# Tuning a nanobody against a phage head-closure protein

The target is a head-closure protein, or possibly one domain of it, from an unclassified tailed phage (Caudoviricetes). Its binding site is mostly strands and loops, with a little helix, and mixes aromatic, aliphatic and charged side chains.

Target sequence: MGNLYTSSFTVWPAGVTDPNYGDIIYNAPTVFKGLFRQGGNLKLTDPKGQEFLPTSTFWSNLEVIAGELFTPNNGDLILRGDHRSADNPASLGAQQIRGQTIEDNSMFGEPVDYIFGTK

Starting nanobody, 125 residues: QVQLVESGGGVVQPGRSLRLSCAASGSGVRFIETGWYRQAPGKQRELVASISSYDGTTNYADSVKGRFTISRDNSKNTMYLQMNSLKPEDTAVYYCYAKTRGYILGGPPYDVEYWGQGTQVTVSS

Backbone model:
Amino acid sequence: MGNLYTSSFTVWPAGVTDPNYGDIIYNAPTVFKGLFRQGGNLKLTDPKGQEFLPTSTFWSNLEVIAGELFTPNNGDLILRGDHRSADNPASLGAQQIRGQTIEDNSMFGEPVDYIFGTK
Amino acid sequence: QVQLVESGGGVVQPGRSLRLSCAASGSGVRFIETGWYRQAPGKQRELVASISSYDGTTNYADSVKGRFTISRDNSKNTMYLQMNSLKPEDTAVYYCYAKTRGYILGGPPYDVEYWGQGTQVTVSS
Repeated sequence: MGNLYTSSFTVWPAGVTDPNYGDIIYNAPTVFKGLFRQGGNLKLTDPKGQEFLPTSTFWSNLEVIAGELFTPNNGDLILRGDHRSADNPASLGAQQIRGQTIEDNSMFGEPVDYIFGTK
Repeated sequence: QVQLVESGGGVVQPGRSLRLSCAASGSGVRFIETGWYRQAPGKQRELVASISSYDGTTNYADSVKGRFTISRDNSKNTMYLQMNSLKPEDTAVYYCYAKTRGYILGGPPYDVEYWGQGTQVTVSS
């Protein structure tokens, strides 16, 4: 169980909207230890309650490689790999998290597993 | 709104130690760098020490290397400056400093700097 999450991904938390331009301002990222998958048949539910099949999923128990711990949420930017120094995450292909789910394994003495999906 | 509040300043004799604290408040704010600057009367504000939020890389002014240590307690959102072997030339107002970086989809990132109001450190015989 100790090596389930052998890769990394980077999340930029969504912040306030810029009042001058209307764009969302994202905050400094955190690099999480985790697993990345493309495709598959895991359906997620978006905030409007609609099911979708994500193009990519990101799996983690939120172990931090770099930055401050936080819980990623819908609307945050996410990208496979360690991008803590990127100036423009969108130009590298970072996408918004569109759905998420949790597997609470605390009854078995294991950490909570988080799954984040992009469209 | 980010607020930085320093504490731990005071009057001490040369050779003694002080520990400064900086508590940060503000919902949803994530710093990329934090640190300490100081300003003696009639002089410009100068960097004393800084620490990166990503990898803990530190930077010290040459005049304080080996005597001062910067550290951070993320669980309390608090930064510290341990000042050992204090000298009269360390007398200054010490300012807590923090920087954020904002990212937008259509342009370059931008930095915002935050400053505390300062705490006086006086080293005298």

Numbering runs sequentially along each chain, without an antibody scheme. All structures and binding effects here are computed estimates that only experiments could confirm.

The starting design uses all three binding loops: Gly28 and Arg30 in CDR1, Tyr54 in CDR2, and a CDR3 stretch including Tyr103 and Leu105. Each new design mutates the baseline, the best nanobody so far.

## 1. G28S and Y110T

Q: What do G28S in CDR1 and Y110T in CDR3 do?

A: Computed binding hardly moves, so the baseline stays. Gly28's backbone hydrogen bond to target Asn27 fades to a faint contact, and the smaller Thr110 gives up packing on target Ile25. Binder Arg30 also loses hydrogen bonds to the backbone of target Pro29 and Glu68. These contacts appear dispensable here.

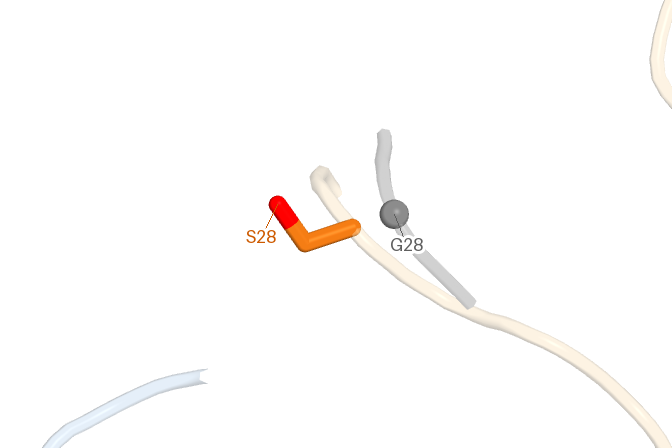
G28S, with no target residue near enough to draw; in close-ups, old side chains are gray, new ones orange and target residues blue. Throughout, dashed lines are the polar contacts of just the one model drawn; a bond that most other predictions lack is treated as absent in the text.

## 2. L105F and Y110T

Q: How does Y110T fare alongside L105F, also in CDR3?

A: The modelled interface is about as good as before, and the baseline stands. Leu105 packs against target Tyr26 and Leu77, whereas Phe105 meets Leu77 and Ala90, plausibly an even hydrophobic trade. Thr110 again lets go of target Ile25.

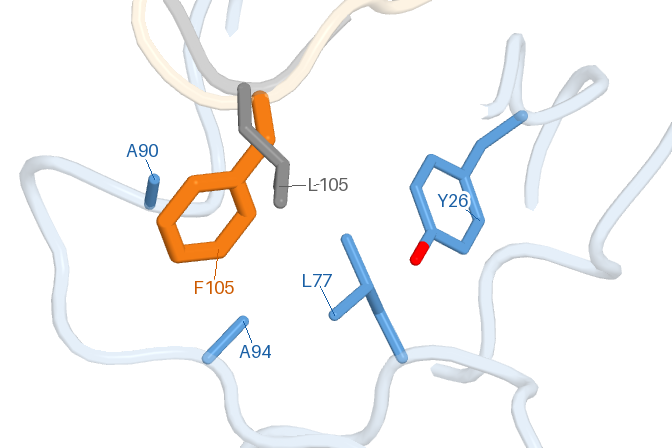
L105F beside target Tyr26, Leu77, Ala90 and Ala94.

## 3. Y103F, P109Y and Y110S

Q: What happens when CDR3 takes Y103F, P109Y and Y110S together?

A: The set is predicted to destabilize the complex and is dropped. In the baseline, Tyr103 nestles among target Trp12, Tyr26, Asn27, Pro29, Asp87 and Pro89, while Pro109 rests on target Asp87 and Tyr110 on Ile25. Losing Tyr103's hydroxyl or Pro109's rigidity might matter, but the mutant cannot be placed reliably, so the cause stays open.

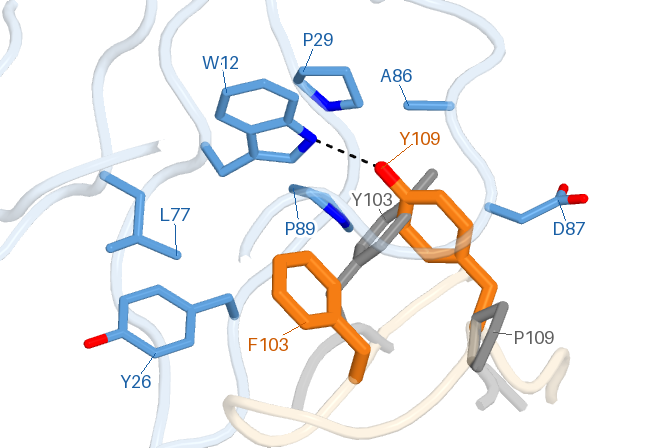
Y103F and P109Y with target Trp12, Tyr26, Pro29, Leu77, Ala86, Asp87 and Pro89.

## 4. L105N and G107Y

Q: Do L105N and G107Y in CDR3 change anything?

A: The modelled interaction is essentially unchanged, and neither mutation is kept. Polar Asn105 trades target Tyr26 and Leu77 for Ala90. Gly107 grazes target Asn88, and even bulky Tyr107 only brushes Asp23, Asp87 and Asn88. New packing of binder Tyr54 on target Gly67, and Ile104 on target Asp23, may offset the losses.

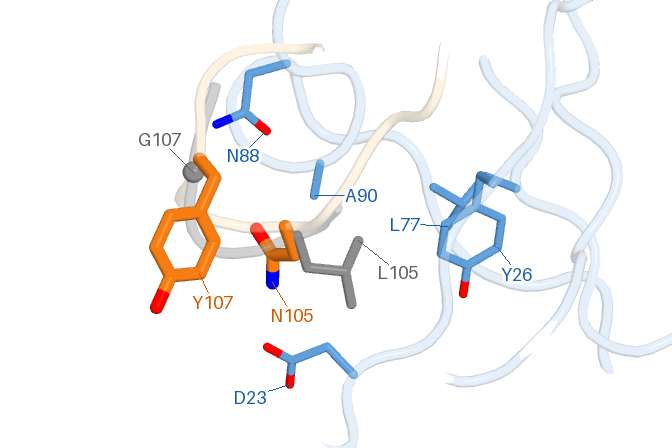
L105N and G107Y near target Asp23, Tyr26, Leu77, Asn88 and Ala90.

## 5. G28R, D55N and Y110F

Q: What about one mutation per loop: G28R, D55N and Y110F?

A: Computed binding holds level, leaving the baseline in place. Arg28 keeps the backbone hydrogen bond to target Asn27, and Phe110 packs on target Ile25 without needing a hydroxyl. Asn55 loses Asp55's faint contact with target Arg84, while binder Tyr54 shifts from target Pro29 to Gly67.

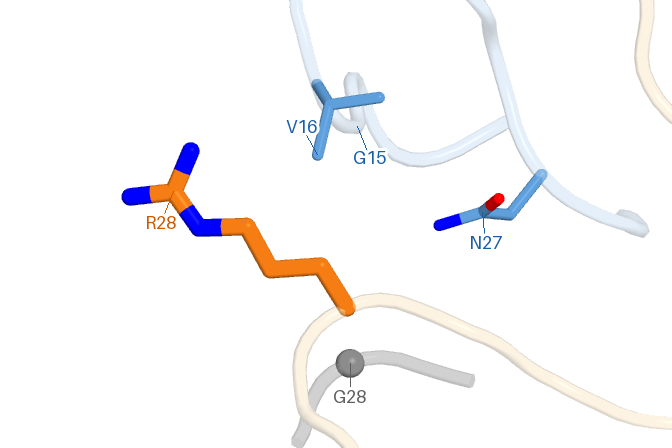
G28R beside target Gly15, Val16 and Asn27.

## 6. D55G and G107R

Q: How does the complex respond to D55G in CDR2 and G107R in CDR3?

A: Computed binding goes up, and this design becomes the baseline. Where glycine offered almost nothing, Arg107 forms salt bridges with target Asp18 and Asp23 and packs against Tyr21. Arginine suits such a patch, with a positive tip for the acids and a long stem for the ring.

Gly55 makes no lasting contact, but neighboring Tyr54 gains a hydrogen bond to target Pro29's backbone and packing on Ala66 and Gly67. Either mutation could contribute.

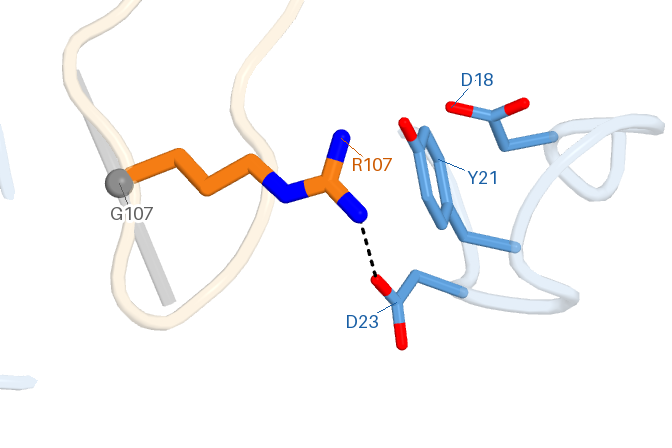
G107R with target Asp18, Tyr21 and Asp23.

## 7. G102H, I104P and P108Y

Q: What comes of G102H, I104P and P108Y, all in CDR3?

A: The modelled interface improves, and all three carry forward. Gly102 only skimmed the target; His102 packs on target Ile25 and hydrogen-bonds to Asn27, fitting a spot that is part hydrophobic, part polar. Binder Arg101 gains a backbone hydrogen bond with target Ala28.

Pro104 surrenders isoleucine's packing on target Asp23 and Ile25, but may stiffen the loop. Position 108 has no stable contact before or after. The credit belongs to the set.

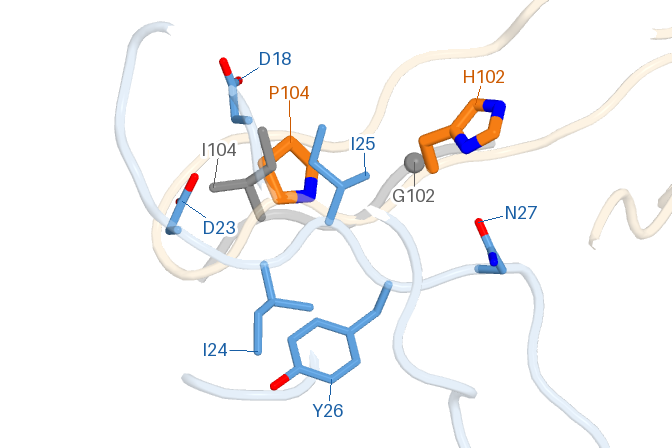
I104P and G102H near target Asp18, Asp23, Ile24, Ile25, Tyr26 and Asn27.

## 8. T100N, P104I and R107G

Q: Where do T100N and the reversions P104I and R107G take CDR3?

A: The modelled interaction gets weaker, so the baseline is retained. Asn100 adds a hydrogen bond to target Asn27 that threonine lacked, but binder His102 loses its own. Ile104 regains packing on target Asp23. Gly107 forfeits both salt bridges and the contact with target Tyr21, probably outweighing those gains.

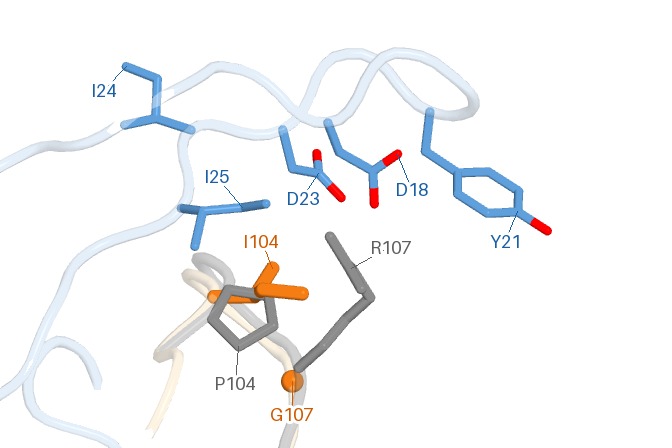
R107G and P104I with target Asp18, Tyr21, Asp23, Ile24 and Ile25.

## 9. R30T and T57S

Q: What is the effect of R30T in CDR1 with T57S in CDR2?

A: The pair is predicted to stabilize the complex, giving a new baseline. Binder Thr30 keeps arginine's hydrogen bond to target Ala28's backbone and its packing on Phe70, and now packs on Ala28. It gives up target Pro13 and hydrogen bonds to target Pro29, Thr30 and Glu68.

Binder Phe31 now packs on target Glu68 and bonds to it through its backbone, while Tyr103 adds target Ala28. A shorter residue may let CDR1 settle closer, though T57S, with no steady contact either way, could act indirectly.

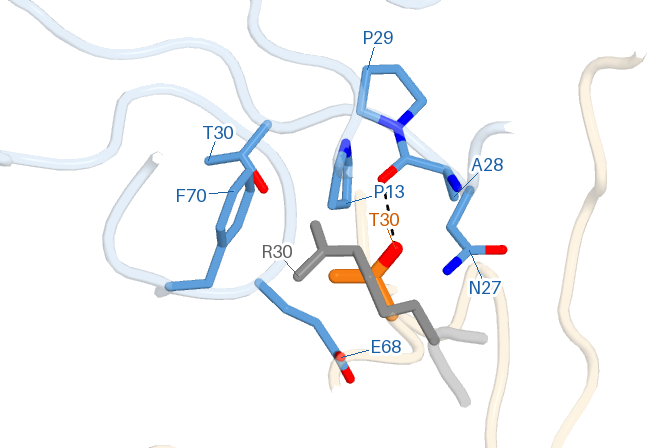
R30T among target Pro13, Asn27, Ala28, Pro29, Thr30, Glu68 and Phe70.

## 10. L105D and G106I

Q: How do the adjacent CDR3 mutations L105D and G106I perform?

A: They are expected to hurt and are discarded. Asp105 exchanges leucine's packing on target Tyr26 for a backbone hydrogen bond to Asp23. Ile106 merely grazes target Asp23, as glycine did Asn88. Neutral asparagine was tolerated at 105 earlier, so negative charge near the target's acids is one suspect; lost flexibility at 106 is another.

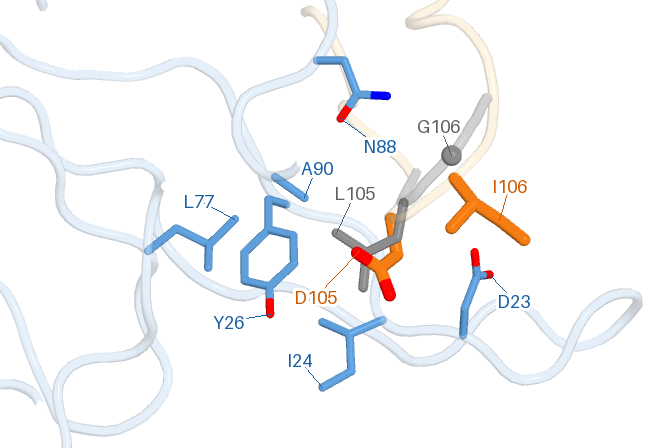
L105D and G106I near target Asp23, Ile24, Tyr26, Leu77, Asn88 and Ala90.

## 11. P104Y and G106L

Q: What follows from P104Y and G106L in CDR3?

A: Computed binding goes down, and the baseline holds. Far outreaching proline, Tyr104 hydrogen-bonds to target Asp18 and packs on Asp18, Asp23 and Ile25. Binder Leu105 also picks up target Leu77. However, Leu106 finds no steady partner, and His102 loses its bond to target Asn27. Replacing proline and glycine may disturb the loop's shape.

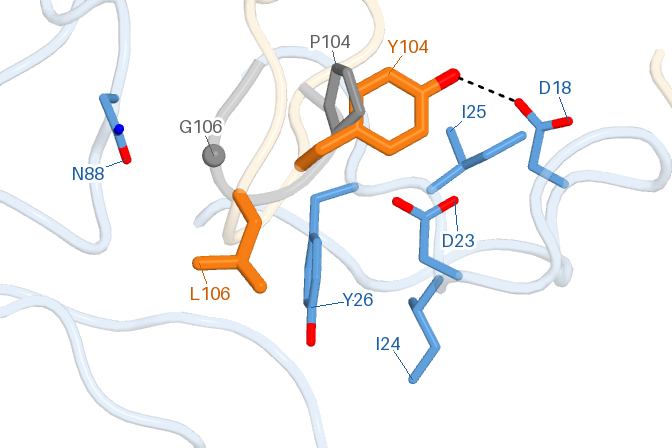
P104Y and G106L with target Asp18, Asp23, Ile24, Ile25, Tyr26 and Asn88.

## 12. T30R, H102L and R107G

Q: What if H102L joins the reversions T30R and R107G?

A: The modelled interface deteriorates, and none is adopted. Arg30 recovers its hydrogen bonds, but binder Phe31 stops packing on target Glu68 and Tyr103 leaves target Asp87. Leu102 still covers target Ile25, yet its side chain cannot hydrogen-bond to Asn27. Gly107 again lacks the salt bridges. Any of these losses could matter.

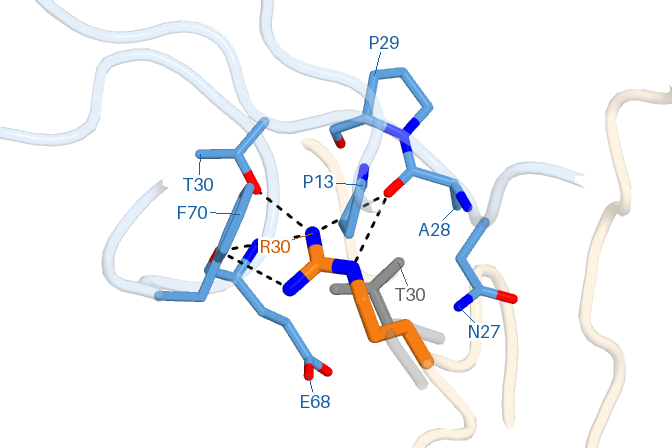
T30R among target Pro13, Asn27, Ala28, Pro29, Thr30, Glu68 and Phe70.

## 13. R101N and Y103I

Q: What do R101N and Y103I bring to CDR3?

A: This design is predicted to destabilize the complex and is set aside. Both positions keep their backbone hydrogen bonds, to target Ala28 and Tyr26 respectively. But Ile103 packs only on target Tyr26 and Pro89, probably too small to replace the broad ring. Binder Thr30 and Leu105 gain packing, while Tyr54 loses some and His102 loses its bond to target Asn27.

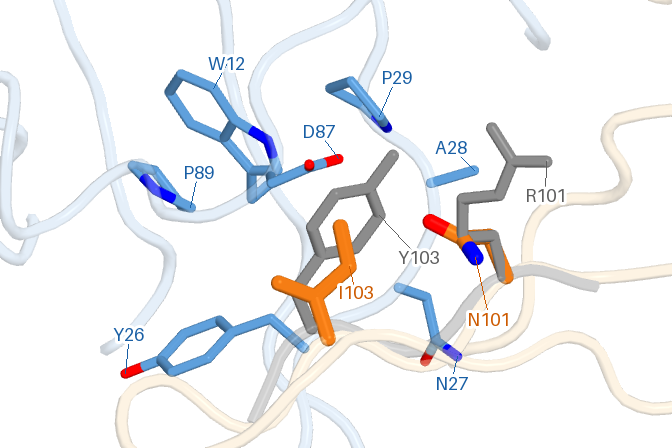
Y103I and R101N with target Trp12, Tyr26, Asn27, Ala28, Pro29, Asp87 and Pro89.

## 14. R107S and P109G

Q: How does CDR3 respond to R107S and P109G?

A: The modelled interaction gets weaker, so the baseline remains. Short, neutral Ser107 loses target Asp18, Tyr21 and Asp23. Gly109 swaps proline's packing on target Asp87 for a backbone hydrogen bond, and Asp87 also gains a salt bridge from binder Arg101 and packing from Tyr108. This apparently fails to compensate, with His102's bond to target Asn27 gone too.

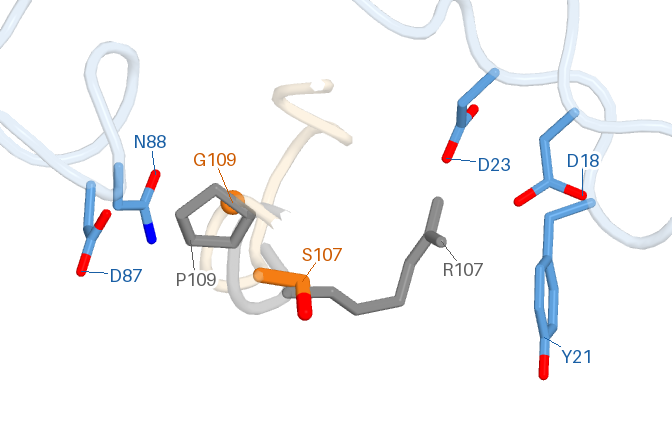
R107S and P109G near target Asp18, Tyr21, Asp23, Asp87 and Asn88.

## 15. P104V and R107G

Q: What happens with P104V and R107G in CDR3?

A: Computed binding goes down, and both are rejected. Val104, like proline, only skims target Ile25, while Gly107 abandons target Asp18, Tyr21 and Asp23. Binder Tyr103 also slips off target Ala28. Losing arginine is the likeliest cause, although valine may alter the loop.

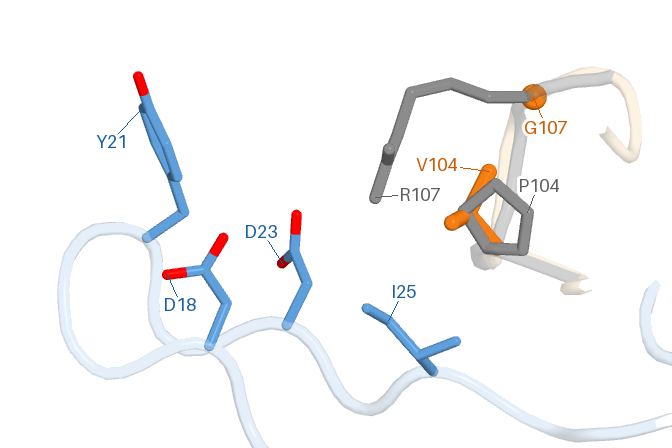
R107G and P104V with target Asp18, Tyr21, Asp23 and Ile25.

## What this target wants

Design 9 is the best overall, carrying R30T, D55G, T57S, G102H, I104P, G107R and P108Y. Its predicted binding is far better than the starting nanobody's, and its interface is modelled with confidence.

Final sequence: QVQLVESGGGVVQPGRSLRLSCAASGSGVTFIETGWYRQAPGKQRELVASISSYGGSTNYADSVKGRFTISRDNSKNTMYLQMNSLKPEDTAVYYCYAKTRHYPLGRYPYDVEYWGQGTQVTVSS

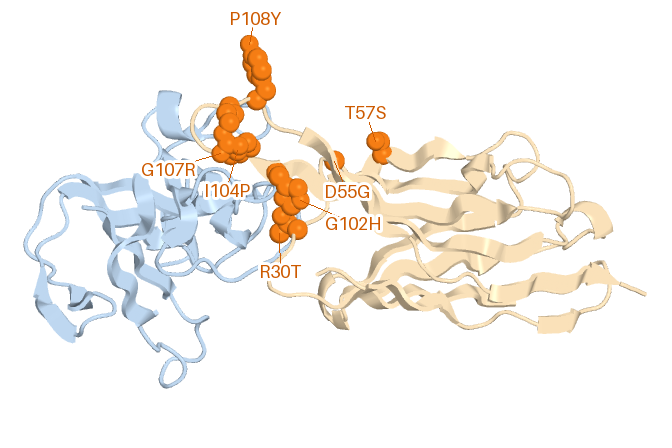
The final complex, with the target pale blue, the binder pale orange and side chains that differ from the start as orange spheres.

In CDR3, the predictions favor arginine at 107 for target Asp18, Asp23 and Tyr21, and tyrosine at 103 for the surface around target Trp12, Tyr26 and Pro89. They also favor histidine at 102, which can both pack on target Ile25 and hydrogen-bond to Asn27. The backbones of binder residues 101 and 103 pair with target Ala28 and Tyr26.

Elsewhere, the favored arrangement has compact threonine at binder position 30, Phe31 against target Glu68, and Tyr54 across target Pro29, Ala66, Gly67 and Arg84. Binder Ser53 adds a backbone bond to target Gly67, and framework Arg72 a salt bridge to Glu68. Positions 28 and 110 look tolerant.

Because mutations came in groups, individual preferences remain inferences. The predictions argue against removing Arg107, replacing Tyr103 or Pro104, putting an acid at 105, or adding bulk at 106. Extra contacts are not expected to help when they cost the salt bridges or His102's hydrogen bond.